Q: The target is a phage head-tail adapter protein from Bacillales: MLYDEFPHTVKIKEEKSVSNGSGGSTKRWEVTSEFECFMDSPSSSRLVEMKQLGVSFHRDMYYPYGIEIPVKARIEFEGVEYTAAGDAEDQGGMNEIMRLPLKRV

The starting antibody Fv, with heavy (HC) and light (LC) chains each numbered sequentially, is: VH: QVQLVQSGAEVKKPGASVKVSCKAFGYSFKYFDMHWVRQAPGQGLEWVGWIRIKTGKTNYAQKFQGRVTMTRDTSISTAYMELSRLRSDDTAVYYCARELEYSGRFNRMGYWGQGTMVTVSS VL: DIQMTQSPSSVSASVGDRVTIACRASQSDDNRYNWYQQRPGKAPQLLIYAASYLRSGVPSRFSGSGSGTDFTLTINSLQPEDFATYYCQQSDDGLATFGGGTKLEIK

Predicted complex (target, then binder):
Amino acid sequence: MLYDEFPHTVKIKEEKSVSNGSGGSTKRWEVTSEFECFMDSPSSSRLVEMKQLGVSFHRDMYYPYGIEIPVKARIEFEGVEYTAAGDAEDQGGMNEIMRLPLKRV
Amino acid sequence: QVQLVQSGAEVKKPGASVKVSCKAFGYSFKYFDMHWVRQAPGQGLEWVGWIRIKTGKTNYAQKFQGRVTMTRDTSISTAYMELSRLRSDDTAVYYCARELEYSGRFNRMGYWGQGTMVTVSS
Amino acid sequence: DIQMTQSPSSVSASVGDRVTIACRASQSDDNRYNWYQQRPGKAPQLLIYAASYLRSGVPSRFSGSGSGTDFTLTINSLQPEDFATYYCQQSDDGLATFGGGTKLEIK
């Protein structure tokens, strides 16, 4: 019924050090999880409000309370990678829906 | 602060059924699958299945097909596992465990209930 | 139907030792491989996901590696709280399968 409450899917990527066979390592980003969310474009008034607080961002991600997002994760949506632009905020304080502002990498 | 609180220990005779409950606290219950895992005394972990809380869709290990039913009541944030036609080798601790990730493809059991001992003896 | 072979079934070690536990899956599944710790009388806890990523709050002395069908858990410099049973687990096509467990005992 309300499956489309979160109509979008994002991939969570984390950095992995991979041995190069000569005693060193290289780094790559791997998909470690996925979840459904609502990837929203913020209103002009919200962009202005957040900029007055020193935050520049491109997307609001709404997602279920209780998802663990690694601190250094990248969030990929439709081929575009993002990082957290600020702290996740519990909408209404009810432990139901989180909002995380995201900025393009 | 995620917490899963399970119903108390059960003693059953062979042929009976048991229904174990798992009440969830501290997260958006409907958006995370719930796994059930059992452990016979002195033995390893055995996955029983999962339920997708949002839809009620289930996926059971082949061993339990036809004997297990998983349900939920979102109004009280509670998941249930019922196992029918009990045998003595169903004696085990039964755990509920919350999925960390939405997709179900990763089956990462990140938060566990305290376990419910079910003893089947004649 | 996936089979998980975990070895050894038990190991004795001293505090400060390095221990390696191995799992082999009958089928490969793109790093959908998890490790759990179970202390006596307690529910299991997830340590490592996606073969090599530590869950938040897990000490760095734990590491996971491997690919394809062969995976290992390594514990460097064992601590008293590490004496527990360890389980690997593979996820395949919406199903989960645990290894048989490795009991790590103090020598």

A: Every structure and binding outcome here is a computed prediction, not a measurement.

Q: What does HC Ser28Ala/Lys30Arg with LC Tyr53Phe do?

A: It ranks better and becomes the template for further edits. HC Ala28 keeps the backbone hydrogen bond with target Tyr65 and trades serine's bond to target Glu96 for packing against both. LC Phe53 likewise rests against target Glu30 instead of hydrogen bonding to it, while HC Arg30 only grazes target Asp4. Both hydroxyls seem dispensable, though no edit can be credited alone.

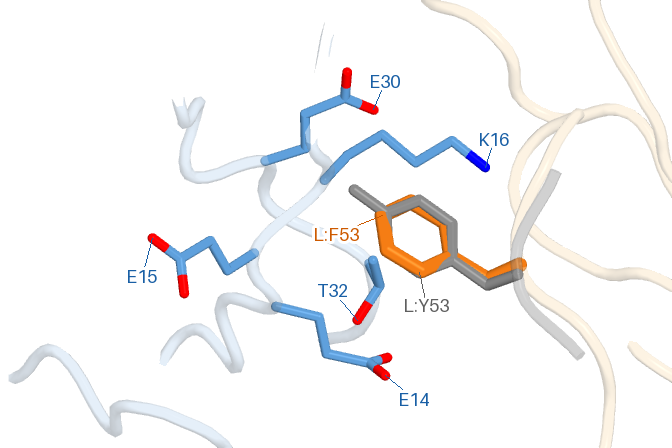
LC Tyr53Phe, with the old side chain gray, the new one orange, and target Glu14, Lys16, Glu30 and Thr32 blue. The close-ups each come from a single predicted structure, whose polar contacts are dashed; the text counts only contacts that most of the models share.

Q: And HC Tyr102Pro?

A: It is predicted to strengthen binding and is kept. Tyrosine lay against target Phe35 and hydrogen bonded to Glu36; proline leaves Glu36 and sits against Phe35 and Ile67. Its compact ring probably suits this hydrophobic patch and may steady CDR-H3.

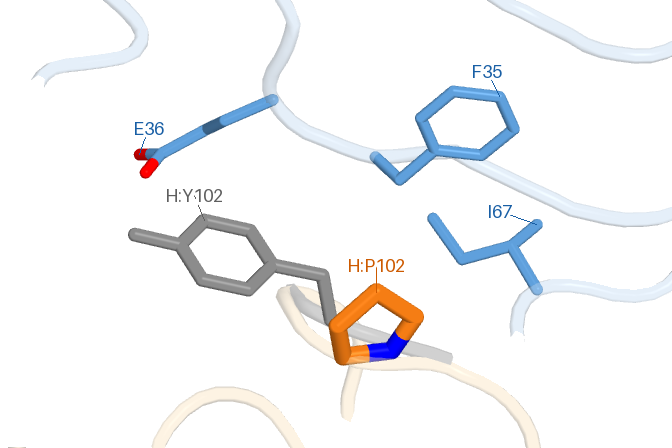
HC Tyr102Pro beside target Phe35, Glu36 and Ile67.

Q: What about HC Ala28Ser/Glu101Pro with LC Phe53Tyr?

A: This variant ranks far worse, so the template stands. It cannot be placed reliably on the target, leaving its contacts unknown. Two edits restore starting residues, so suspicion falls on HC Pro101, which removes the glutamate that bonded to target Ser33 and puts two prolines in a row.

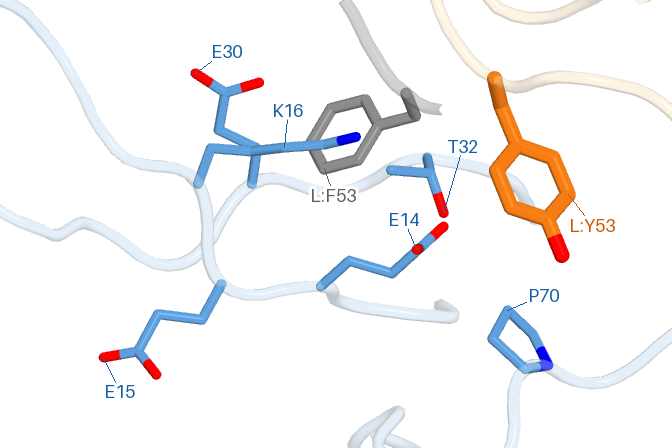
LC Phe53Tyr with target Glu14, Lys16, Glu30 and Thr32.

Q: How does HC Ala28Ser/Arg30Lys/Glu101Ala/Pro102Tyr fare?

A: It is expected to hurt and is dropped. HC Lys30 loses the salt bridge that arginine makes with target Asp4 in the current template, and HC Ala101 loses the hydrogen bond to target Ser33. HC Ser28 and Tyr102 regain their polar contacts, the latter leaving target Ile67. The costs of these edits cannot be separated.

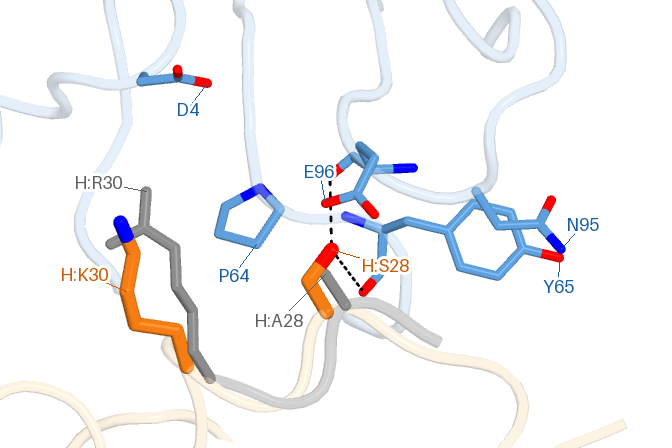
HC Ala28Ser/Arg30Lys near target Asp4, Tyr65 and Glu96.

Q: What happens with HC Tyr31Phe/Asp33Tyr/Met34Ile and LC Phe53Leu?

A: Predicted binding strengthens, and all four edits carry forward. HC Phe31 covers target Phe6 and Pro64 as tyrosine did, while HC positions 33 and 34 make no lasting target contact before or after. The smaller LC Leu53 retains target Glu14 and Lys16 but releases Glu30 and Thr32. Nearby, target Lys16 exchanges a hydrogen bond with LC Ser52 for one with LC Asn31. It also gains a salt bridge with LC Asp30, although that aspartate sits near the like charge of target Glu30. Which edit matters most is unresolved.

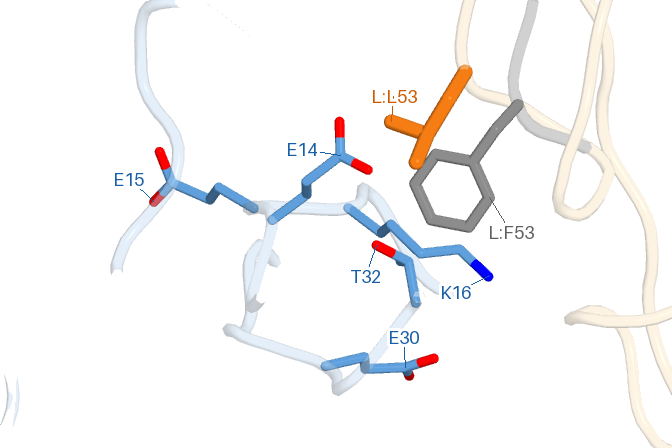
LC Phe53Leu beside target Glu14, Lys16, Glu30 and Thr32.

Q: And HC Glu99Gly/Met109Phe with LC Leu53Phe?

A: That is predicted to weaken binding greatly and is discarded. The antibody shifts on the target, LC Phe53 loses the leucine's packing, and HC Glu101 loses its hydrogen bonds to target Ser33 and Glu34. Neither edited HC position holds the target before or after, so any effect from them is probably indirect, perhaps through glycine loosening CDR-H3.

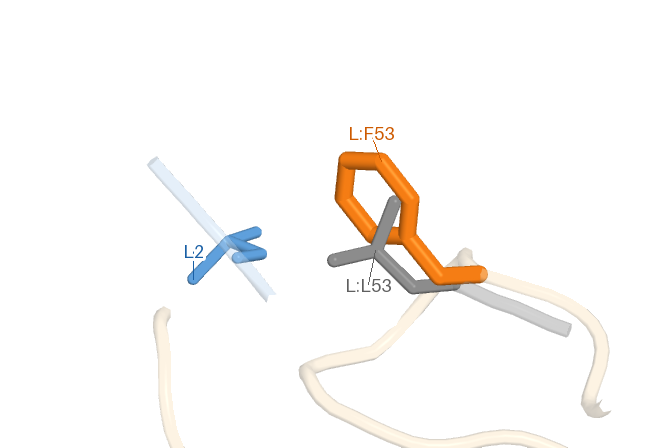
LC Leu53Phe with target Leu2, the old binder overlaid on the new pose.

Q: What does HC Met109Phe do alone?

A: It ranks about the same, and the template keeps methionine. Neither side chain engages the target, and contacts elsewhere are both gained and lost. The previous drop therefore probably involves the other two edits or the combination.

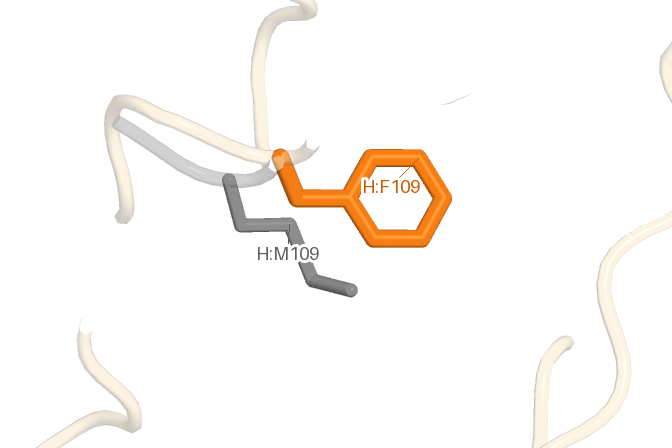
HC Met109Phe, with no target residue near enough to draw.

Q: What about HC Arg108His?

A: This edit is expected to help and joins the template. Arginine bonded to the backbone of target Thr32, whereas histidine bonds to neighbouring Ser33. HC Arg52 gains a salt bridge with target Glu36 and HC Glu101 reaches target Ile12, although HC Tyr111 lets go of target Glu68. The shorter polar side chain may seat the loop better against this strand.

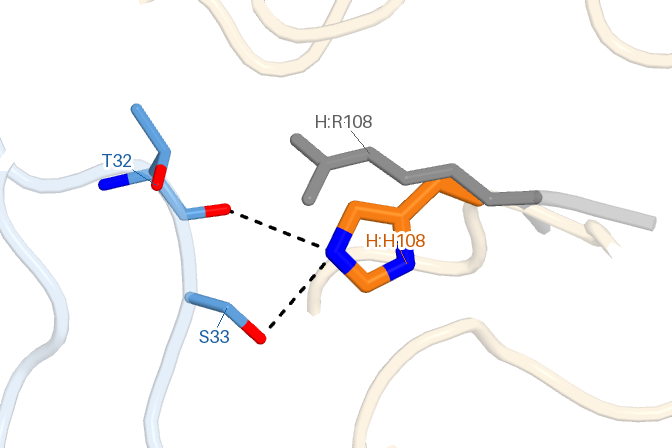
HC Arg108His beside target Thr32 and Ser33.

Q: How does HC Arg105Glu compare?

A: It ranks far worse, so arginine stays. The salt bridge with target Glu34 gives way to a glancing contact between two acids, which presumably repel. The bond from HC His108 to target Ser33 also disappears.

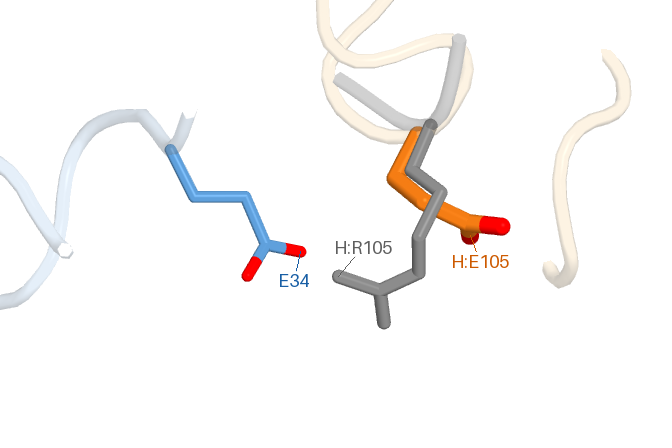
HC Arg105Glu beside target Glu34.

Q: And HC Pro102Met?

A: Binding is predicted to weaken, and proline remains. Methionine keeps target Phe35 and Ile67, reaches Glu36 and Pro64, and adds a backbone hydrogen bond with Glu34, so its own contacts do not explain the result. The cost may lie in lost loop rigidity or in CDR-H1, where HC Ala28 and Arg30 lose target Glu96 and HC Phe32 loses target Pro64.

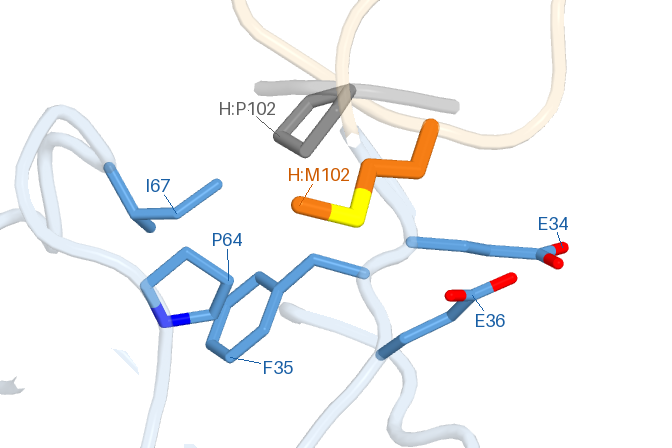
HC Pro102Met among target Glu34, Phe35, Glu36, Pro64 and Ile67.

Q: What does HC Arg105Tyr do?

A: It is expected to hurt badly and is not kept. Tyrosine lies against target Glu34 but cannot form arginine's salt bridge, and HC His108 again loses target Ser33. With both an acid and a neutral ring faring poorly, positive charge seems to be what counts here.

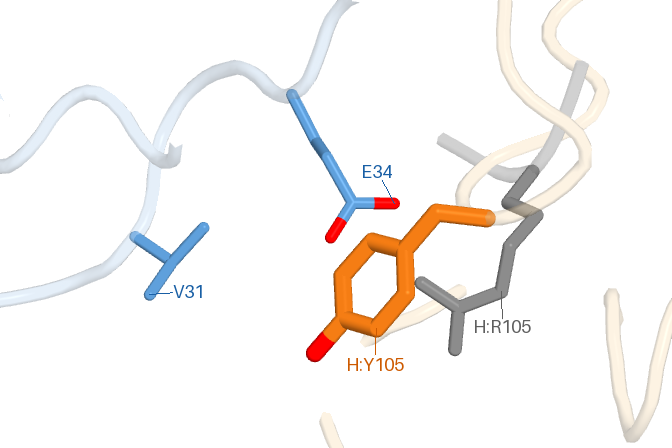
HC Arg105Tyr near target Val31 and Glu34.

Q: What about HC His108Ser?

A: The variant ranks far worse, leaving histidine in place. Serine loses the bond to target Ser33 and finds no other target partner. The antibody moves, and HC Arg52 separates from target Glu36. Serine is probably too short to reach the strand that both arginine and histidine contact.

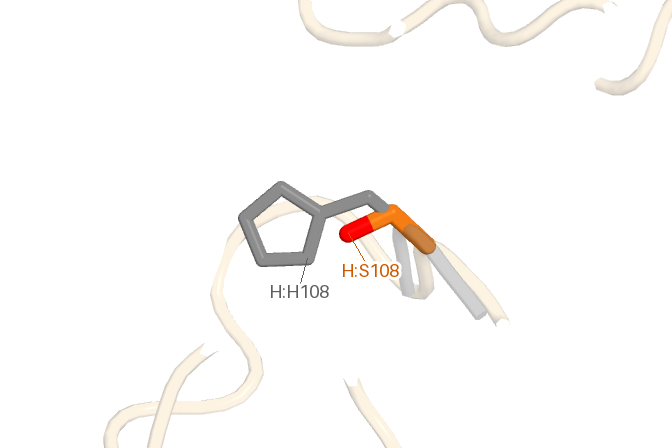
HC His108Ser, with the old binder overlaid on the new pose and no target residue near enough to draw.

Q: And HC Phe31Glu?

A: It is predicted to weaken binding sharply, so phenylalanine stays. Glutamate still touches target Phe6 and Pro64, but placing a charge against these nonpolar rings is probably costly. HC Arg30 also loses its salt bridge with target Glu96, and HC His108 its bond to target Ser33.

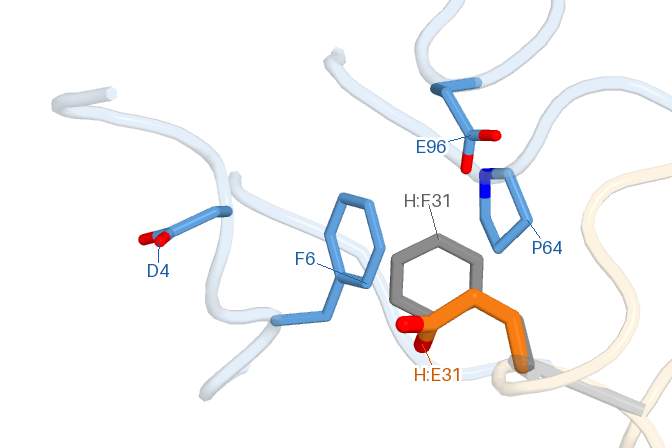
HC Phe31Glu near target Asp4, Phe6, Pro64 and Glu96.

Q: How does HC Arg30His/Glu101His/His108Tyr with LC Asn31Glu fare?

A: It ranks worse and is set aside. HC His30 loses arginine's salt bridge with target Glu96. LC Glu31 loses asparagine's hydrogen bond to target Glu30, possibly through repulsion. HC His101 still bonds to target Ser33, while HC Tyr108 switches from Ser33 to Thr32. No single edit can be blamed.

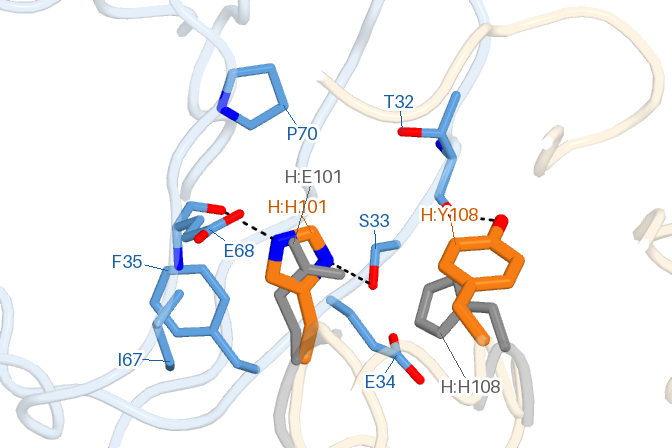
HC Glu101His/His108Tyr near target Thr32, Ser33, Phe35 and Glu68.

Q: What happens with HC Pro102Lys/Ser103Lys and LC Ser52Asp?

A: Predicted binding weakens greatly, and the template is unchanged. Previously HC Pro102 met target Phe35 and Ile67, HC Ser103 met target Glu34, and LC Ser52 brushed target Lys16. No dependable arrangement emerges for the variant, so a mismatch between lysine and the hydrophobic patch is only a guess.

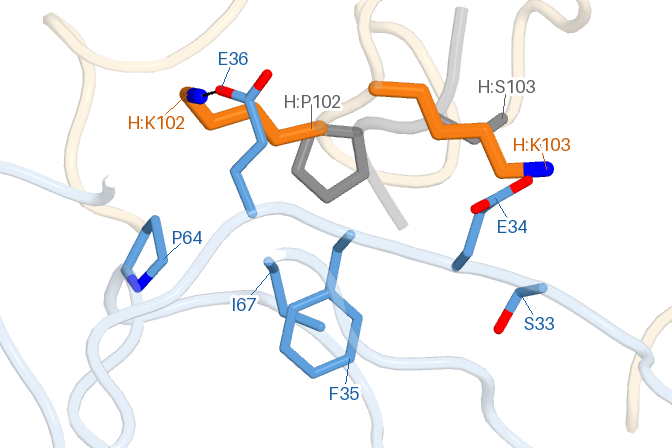
HC Pro102Lys/Ser103Lys with target Glu34, Phe35, Glu36 and Ile67.

Q: Which design is best overall?

A: The template carrying HC Ser28Ala/Lys30Arg/Tyr31Phe/Asp33Tyr/Met34Ile/Tyr102Pro/Arg108His and LC Tyr53Leu ranks far better than the start, with a confidently predicted interface. Its sequence is: VH: QVQLVQSGAEVKKPGASVKVSCKAFGYAFRFFYIHWVRQAPGQGLEWVGWIRIKTGKTNYAQKFQGRVTMTRDTSISTAYMELSRLRSDDTAVYYCARELEPSGRFNHMGYWGQGTMVTVSS VL: DIQMTQSPSSVSASVGDRVTIACRASQSDDNRYNWYQQRPGKAPQLLIYAASLLRSGVPSRFSGSGSGTDFTLTINSLQPEDFATYYCQQSDDGLATFGGGTKLEIK

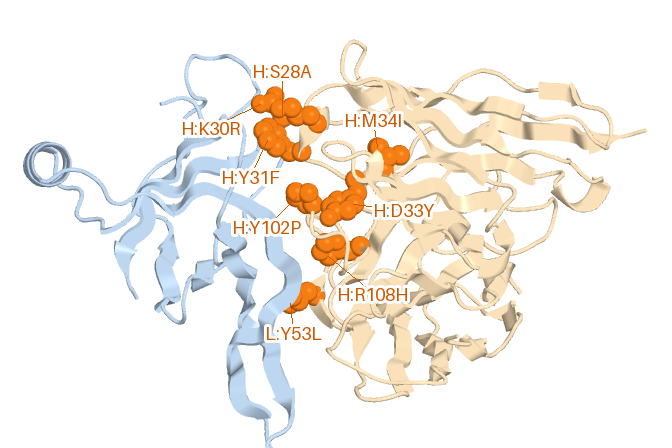
The final complex, with the target pale blue, the binder pale orange and side chains that differ from the start as orange spheres.

Q: What does this target want from a binder?

A: Along the target strand from Thr32 to Glu36, the predictions favor a positive HC Arg105 opposite Glu34, hydrogen bonds from HC His108 and Glu101 to Ser33, and a compact HC Pro102 against Phe35 and nearby Ile67. They also favor an aromatic ring at HC position 31 over target Phe6 and Pro64.

Less directly tested support comes from HC Ala28 and Phe32 on the target loop around Tyr65, HC Arg30 and Arg52 pairing with target Glu96 and Glu36 respectively, and LC Tyr49 and Leu53 against target Glu14 and Thr32.

On the HC, the predictions argue against an acid at 31, loss of the positive charge at 105, a very short side chain at 108 and larger replacements for proline at 102, even one that touches more of the target.